User: What surface does this minibinder cover on its target, a Knr4/Smi1-like domain-containing protein from Actinomycetes?

Target sequence: MDSEQADPAELAALRAAFGVGVGAESALGWEAVRAFEADHGIVLPEPYRTFVAEMRDGSPAGPPEYGLLPVAELPDDWGGAERERDLGKPFPLTRAWVWEGDSDPSEDCDEILEQVYDHGSVVLGTDGCAMNWHLVVTGPHRGHVWQISDVGAAPFGAPFGFTTGEPGFAGWVRHWAANRPWFDAV

Starting binder: GPMSKEELKEEKNEIEEMERELEELEEKFNGNGDMSEEEKEEMKEEIYELRKEIFIMKIKLMMKLEEQ

Structure prediction before any mutation:
């Protein structure tokens, strides 16, 4: 059966990482989560979906450096609030990409960069300097966390034999909670 | 052509060294209350440029590994 269900062990780890006790009022709630999903024509990936619904919508302490954004919000340094996103269209990347150094001049790189911001992901937060973390909600990398910037993009937990093997929200939070580097050094 | 293990380690070491330099700059920026506003602005630009350079190096490394 294909219904997505959050792993109880991942949920317990998320509660511990954010210090979310029983009865915490920080959660968005299921009614609001379902309304957000209906408005955008999506289903948020687990365990992020349950985390937002039951534990916390945003966190000033992070992750990342400047805090976890509420699911519906955009960072001030990213494209601006006036641009309407289409979360139901697929996030266009499946591999790491550099816009300025390695872009093929014969391709429409500006359109791809625009789609990276506009399609298929929510923004988890910023590290500053336009270095932002996204969670893909639609497309081949649904459930994966990516770092996005104006010079390129890279998936968290990159699969090159030196990664955690957990590219999603739970793994991303675990790295933060353990004070580990975002990308494998060796 | 695929990267050797030695080439990969050398590139990761370069990235790690640049990250240590960035950490030193960020510690000076965040922990020093004696800087003027002009000095803070100049350091912000240094940090910004270094962060972008590190990210590009990481992405290019990932792209090379994916080609294998």
């Amino acid at each position: 059966m294909d219904s997505e269900q959050a792993d109880p062990a991942e949920l317990a780890a998320l509660r511990a990482a954010f210090g979310v006790g029983v009865g915490a009022e920080s959660a968005l709630g299921w009614e609001a989560v379902r309304a957000f999903e209906a408005d955008h024509g999506i289903v948020l990936p687990e365990p992020y979906r349950t985390f937002v619904a039951e534990m916390r919508d945003g966190s000033p302490a992070g992750p990342p450096e400047y805090g976890l954004l509420p699911v519906a919000e955009l960072p001030d340094d990213w494209g601006g609030a006036e641009r309407e996103r289409d979360l139901g269209k697929p996030f266009p990347l499946t591999r790491a990409w550099v816009w300025e150094g390695d872009s093929d001049p014969s391709e429409d790189c500006d359109e791809i960069l625009e789609q990276v911001y506009d399609h298929g992901s929510v923004v988890l937060g910023t590290d500053g300097c336009a270095m932002n973390w996204h969670l893909v909600v639609t497309g081949p990398h649904r459930g994966h966390v990516w770092q996005i910037s104006d010079v390129g993009a890279a998936p968290f937990g990159a699969p090159f034999g030196f990664t955690t093997g957990e590219p999603g929200f739970a793994g991303w939070v675990r790295h933060w909670a353990a004070n580990r580097p975002w990308f494998d050094a060796v | 052509g695929p990267m050797s293990k030695e080439e990969l380690k050398e590139e990761k070491n370069e990235i790690e060294e640049m990250e240590r330099e960035l950490e030193e700059l960020e510690e000076k920026f965040n922990g020093n209350g004696d800087m003027s506003e002009e000095e803070k602005e100049e350091m912000k630009e240094e940090i910004y440029e270094l962060r972008k350079e590190i990210f590009i190096m990481k992405i290019k490394l990932m792209m090379k590994l994916e080609e294998q």

Expert: It covers a largely nonpolar patch of strands and neighbouring loops, mainly with its second helix. Binder Phe55 lies across the strands, Ile59 sits by target Trp97 and Val98, and Met62 reaches target Phe160 and Phe183. Toward one end of that helix, binder Tyr48 and Arg51 meet target Cys129; at the other, binder Glu66 lies near target Arg95.

All structures and binding effects here are computational predictions, not measurements. Each variant is compared with the reference, the best design so far, initially the starting binder.

User: What do L8F and F55I do together?

Expert: Predicted binding is weaker. In the first helix, Phe8 gains a contact with target Phe160, and binder Lys52 forms a salt bridge with target Glu100. However, Phe55 covers target Met131, Gln147, Ser149 and Gly152 through Ala154, whereas Ile55 reaches only Met131 and Val151. Losing the broad ring probably outweighs the gains, though the swaps are not separated.

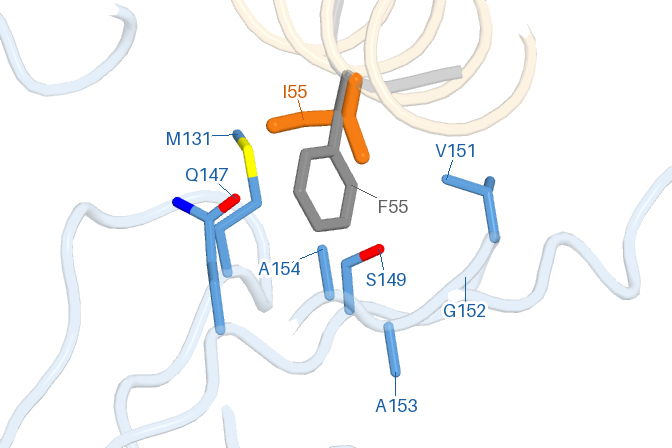
F55I, with the old side chain in gray, the new one in orange and target residues, including Met131, Gln147 and Val151, in blue. Throughout, dashed lines are the polar contacts of just the one model drawn; the text counts only contacts that most of the models share.

User: How about Y48L with L65F?

Expert: This variant is a poorer predicted binder. Leu48 rests against target Tyr66 and Gly128 instead of Cys129, which binder Arg51 also leaves. Phe65 only grazes target Phe160, where leucine makes fuller contact. Either disturbance could be responsible.

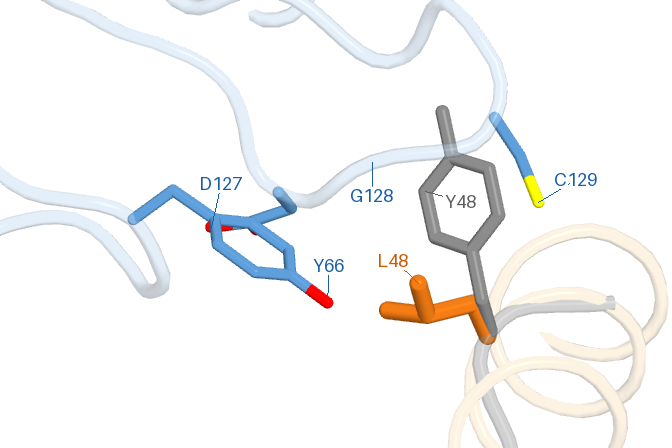
Y48L near target Tyr66, Gly128 and Cys129, with the old binder laid onto the new pose.

User: And K52V, F55M, L65E and E66S?

Expert: Predicted affinity is far lower, and the binder has no reliable placement. In the reference, Lys52 lies against target Val151, Phe55 covers the strands and Leu65 meets target Phe160. Removing the ring and putting a charge beside Phe160 are plausible costs, but no single swap can be blamed.

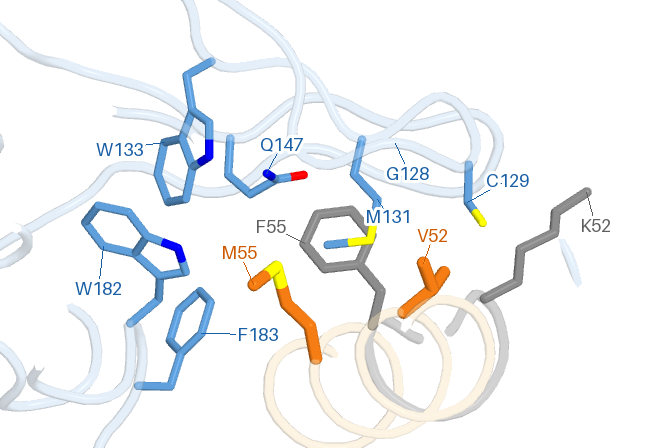
F55M and K52V, with target residues including Met131, Gln147 and Phe183.

User: What happens with E66D alone?

Expert: Predicted binding is about the same. Glu66 brushes target Arg95 and Ala96, while Asp66 brushes Arg95 and Pro159. Both offer a negative charge near the arginine, which may be why the shorter side chain is tolerated. The reference keeps glutamate.

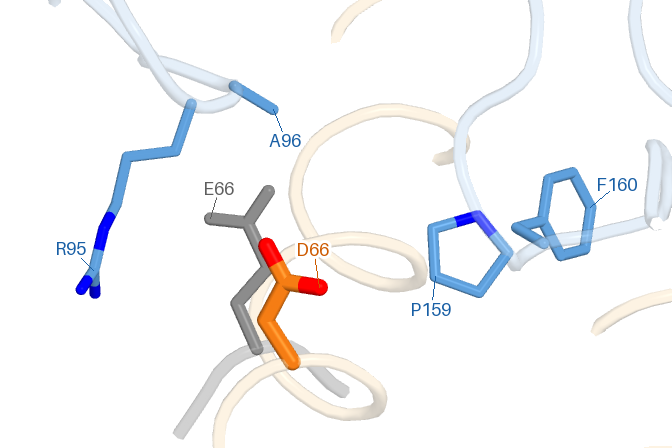
E66D beside target Arg95, Ala96 and Pro159.

User: What about Y48R and E66L?

Expert: The pair is predicted to diminish binding greatly. It replaces the ring on target Cys129 and the acid near target Arg95, and the resulting pose is too uncertain to read. Both swaps make the binder more positive, but their effects cannot be told apart.

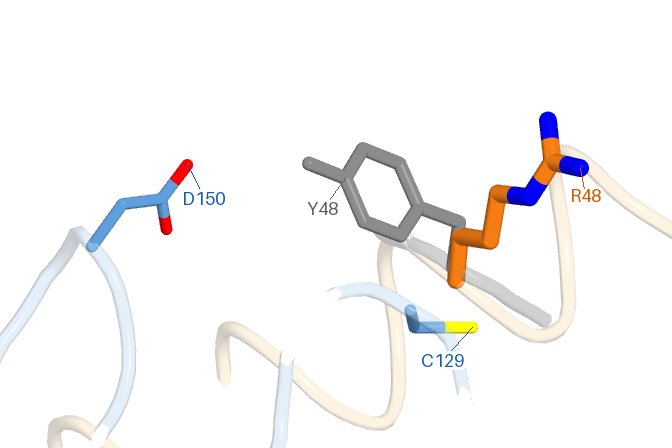
Y48R near target Cys129 and Asp150, with the variant laid onto the earlier design's pose.

User: How do L8V and R51A fare?

Expert: Predicted affinity hardly moves, so neither is kept. Binder position 8 has no consistent target contact with either side chain. Ala51 still touches target Cys129 but lacks arginine's hydrogen bond to the backbone of target Asp127, suggesting that this bond is dispensable.

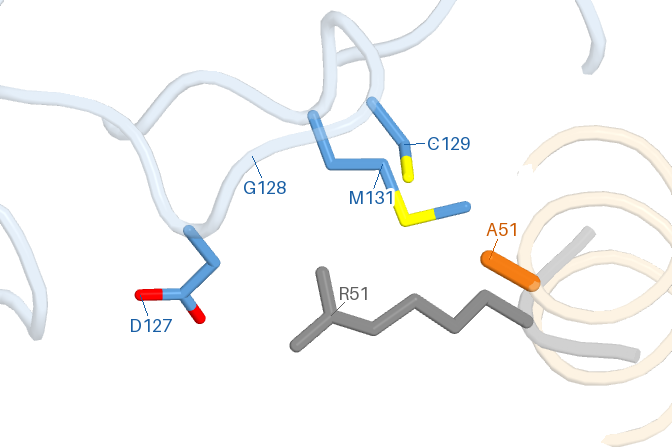
R51A beside target Asp127, Gly128, Cys129 and Met131.

User: What comes of K52V, K58Y, M62F and L65R?

Expert: Predicted binding is much weaker, with no dependable pose. The reference's flexible Met62 fits among target Ala96, Ala154, Ala158, Phe160 and Phe183, where a rigid ring might not. Arg65 also puts a charge where leucine meets target Phe160. These are possibilities only, since all four swaps come together.

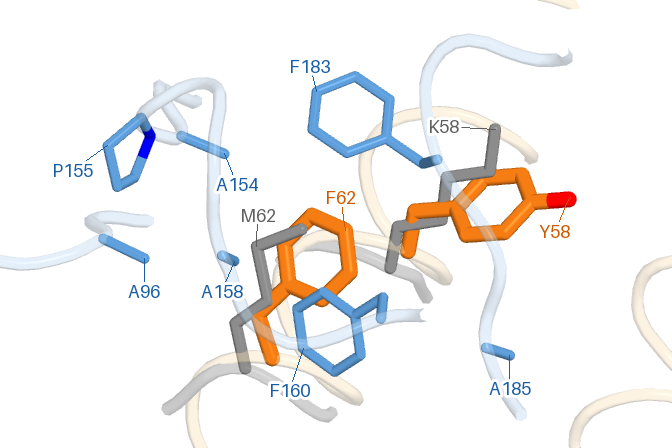
M62F and K58Y among target residues including Ala154, Phe160 and Phe183.

User: And E66W by itself?

Expert: It makes a far poorer predicted binder, one that cannot be placed with confidence. Glu66 only skims target Arg95 and Ala96, so its contacts understate the position's sensitivity. Since aspartate is tolerated, the lost charge, the added bulk or both may matter.

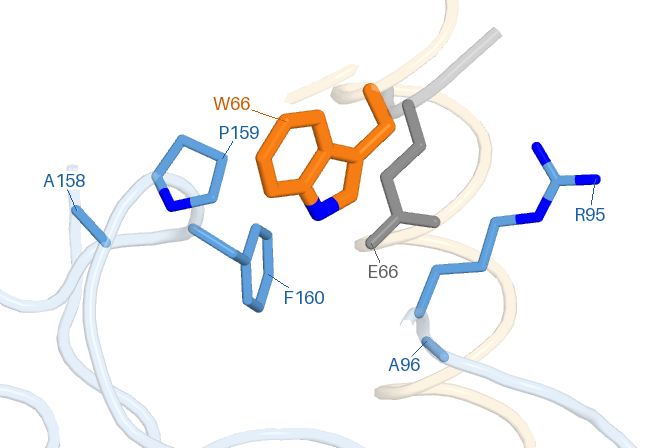
E66W near target Arg95, Ala96, Pro159 and Phe160.

User: What about K12N, R51K, I59F and E66W?

Expert: Predicted affinity is much lower, and the new contacts are uncertain. Phenylalanine might crowd the space Ile59 fills against target Ala96 through Val98, Gly152 and Ala153. However, E66W causes a large drop alone, so this says little about the other swaps.

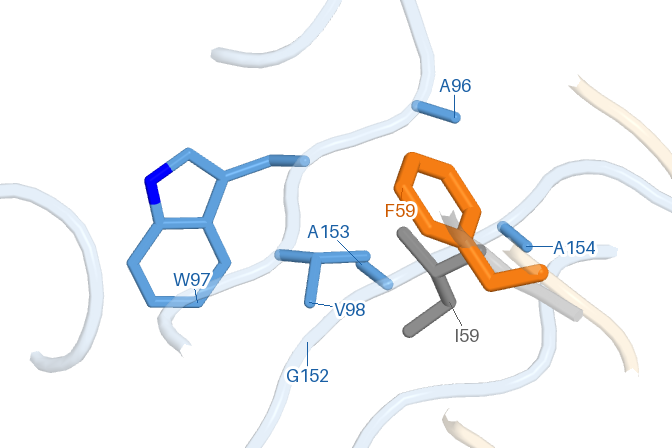
I59F among target Ala96, Trp97, Val98, Gly152 and Ala153.

User: What does K58Q do?

Expert: It is predicted to boost binding, and this variant becomes the reference. Both side chains lie against target Phe183, while binder Arg51 gains packing against target Asp127. A neutral amide may suit this nonpolar neighbourhood better than lysine's charge, although the contacts change too little to settle that.

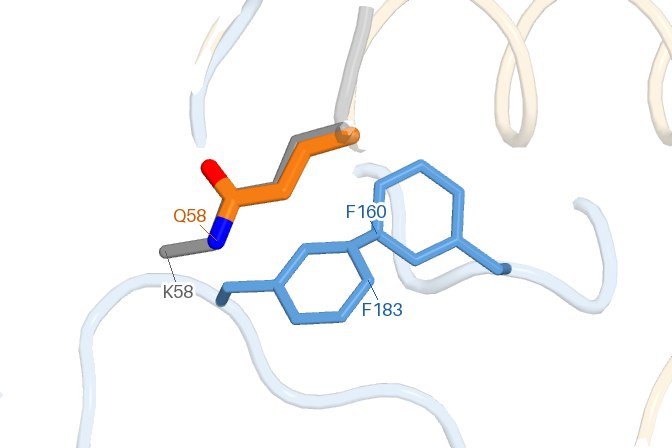
K58Q beside target Phe160 and Phe183.

User: How do R51L and E66M compare with that reference?

Expert: Predicted binding is far weaker, and no trustworthy pose emerges. Leucine cannot make Arg51's hydrogen bond to target Asp127, and methionine removes the charge near target Arg95. Because the variant with Ala51 tolerates losing that bond, E66M is the likelier cause.

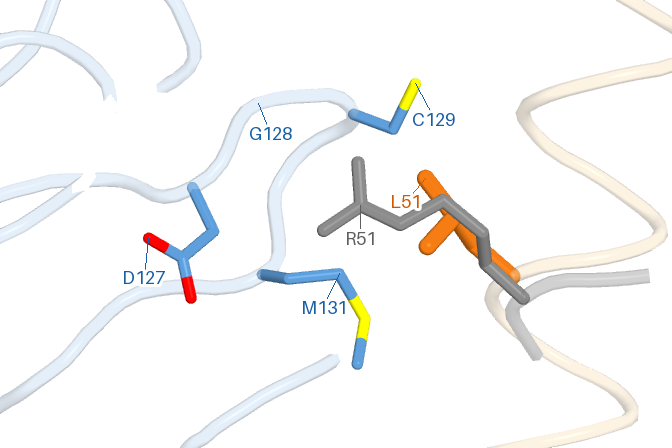
R51L beside target Asp127, Gly128, Cys129 and Met131.

User: What about I15Y, in the first helix?

Expert: Predicted affinity is lower. Ile15 rests on target Phe183, whereas tyrosine meets target Ala185 instead. Trading a broad aromatic partner for a small one probably costs nonpolar packing, despite a new salt bridge between binder Glu66 and target Arg95.

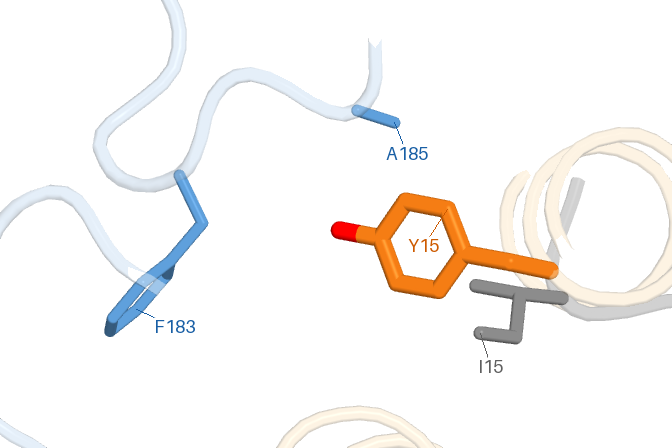
I15Y beside target Phe183 and Ala185.

User: And K9Q with Y48S?

Expert: This is a better predicted binder, and both swaps join the reference. Position 9 has no lasting target contact before or after. Ser48 keeps tyrosine's contact with target Cys129 but gives up the hydrogen bond it makes to target Asp150 in the previous reference. The ring thus seems unnecessary, though the contacts do not explain the gain or assign it to either swap.

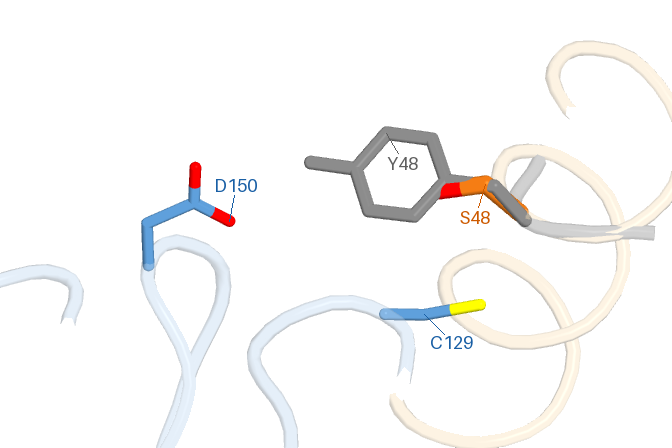
Y48S beside target Cys129 and Asp150.

User: What follows from K60R and E66D?

Expert: Predicted binding is essentially unchanged, and the reference stands. Arg60 exchanges lysine's packing against target Val98 for a salt bridge with target Glu100, while Asp66 stays near target Arg95. Binder Lys12 gains a hydrogen bond to the backbone of target Val186, but binder Met63 leaves target Ala96. These changes may cancel.

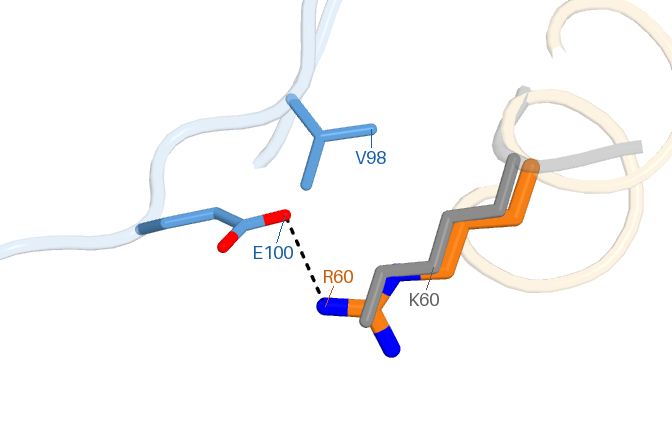
K60R beside target Val98 and Glu100.

User: How about K12Y and I15L?

Expert: Together they are predicted to diminish binding. Tyr12 still meets target Phe160 and Ala185 but loses lysine's hydrogen bond to the Ala185 backbone. Leu15 gives up target Phe183 and only grazes Phe160. That echoes I15Y, hinting that isoleucine's shape matters, although either swap could contribute.

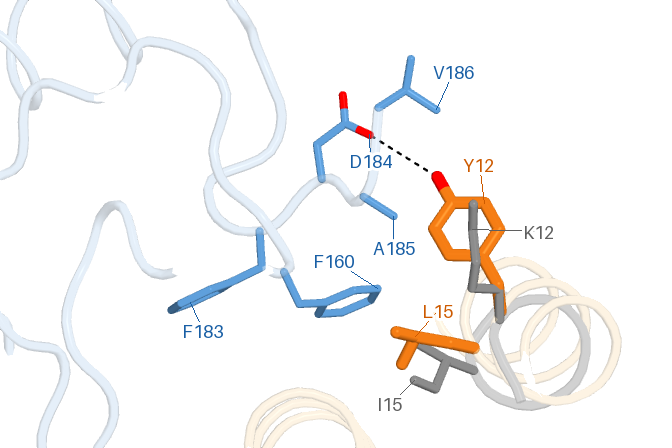
K12Y and I15L near target Phe160, Phe183 and Ala185.

User: What does E49D change?

Expert: Predicted affinity stays level, so it is not carried forward. Although on the second helix, neither acid consistently reaches the target. Binder Met62 picks up a contact with target Ala96, without evident benefit.

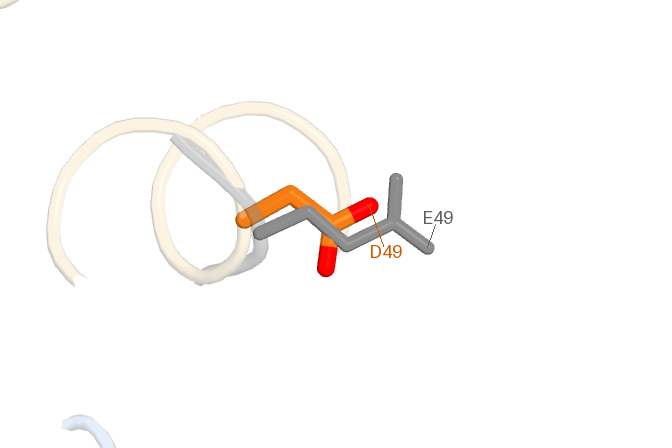
E49D, with no target residue close enough to be drawn.

User: And F55L with I59L?

Expert: Predicted binding is much weaker. Leu55 keeps target Met131 and Gln147 but loses Ser149 and Gly152 through Ala154. Leu59 shifts from target Ala96 and Trp97 toward Val151 and Ala154. Binder Lys52 leaves target Val151, and added contacts from binder Met62 and Met63 do not compensate. Both swaps preserve nonpolar character, so shape appears crucial here.

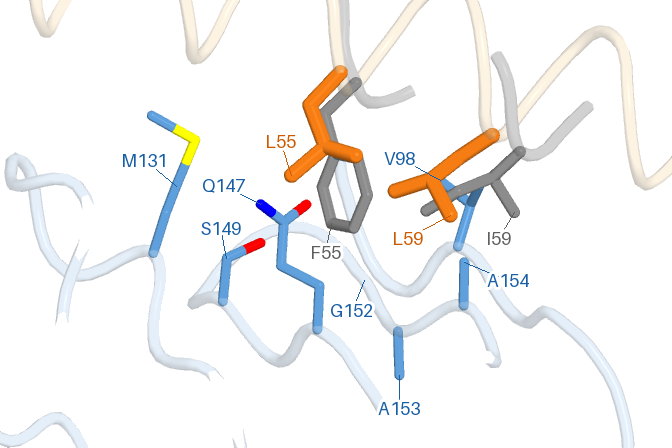
I59L and F55L among target residues including Val98, Met131, Gln147 and Ala153.

User: What about S4T, K12L, N30Y and M63I?

Expert: Predicted affinity is higher, making this variant the reference. Position 4, in a loop, still has no steady partner on the target. Leu12 keeps its packing against target Ala185 but loses lysine's hydrogen bond there and its contact with target Phe160. Tyr30 newly brushes target Tyr66, and Ile63 meets target Ala96 as methionine does, now joined by binder Met62. Nonpolar packing at the edges may help, but no swap earns individual credit.

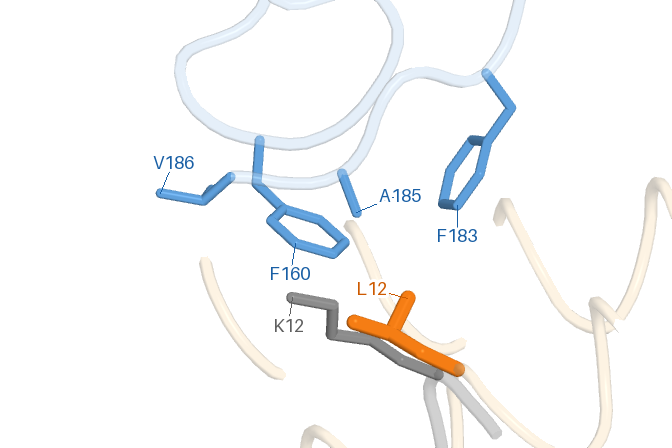
K12L near target Phe160, Phe183, Ala185 and Val186.

User: Which design is best overall?

Expert: That latest reference, carrying S4T, K9Q, K12L, N30Y, Y48S, K58Q and M63I. Its predicted binding is far stronger than the starting binder's, and its interface is modelled with confidence.

Final sequence: GPMTKEELQEELNEIEEMERELEELEEKFYGNGDMSEEEKEEMKEEISELRKEIFIMQIKLMIKLEEQ

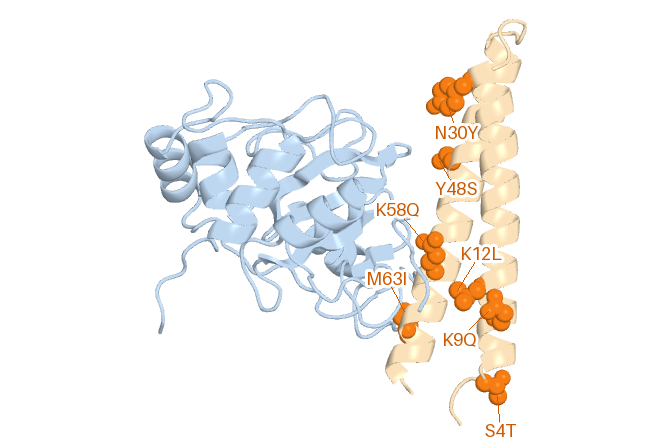
The whole final complex, with the target pale blue, the binder pale orange and side chains that differ from the start as orange spheres.

User: So what does this target want from a binder?

Expert: The predictions favor a helix with a closely fitted nonpolar centre. Binder Phe55 spreads an aromatic ring over the strands around target Met131 and Ala153, Ile59 sets a branched side chain against target Ala96 through Val98, and flexible Met62 reaches target Phe160 and Phe183. Every variant altering these positions is a poorer predicted binder, though each contains several swaps.

Around that centre, they favor neutral Gln58 by target Phe183 and keeping binder Ile15 and Leu65. A small serine suffices at binder position 48, while positions 49, 51 and 60 tolerate some change. Binder position 66 appears to need an acid: Glu66 forms a salt bridge with target Arg95 in the final design, aspartate does about as well, and every variant with an uncharged residue there has far lower predicted affinity.

The predictions argue against shrinking the ring at binder position 55, assuming leucine can stand in for isoleucine, or putting a bulky neutral side chain at position 66.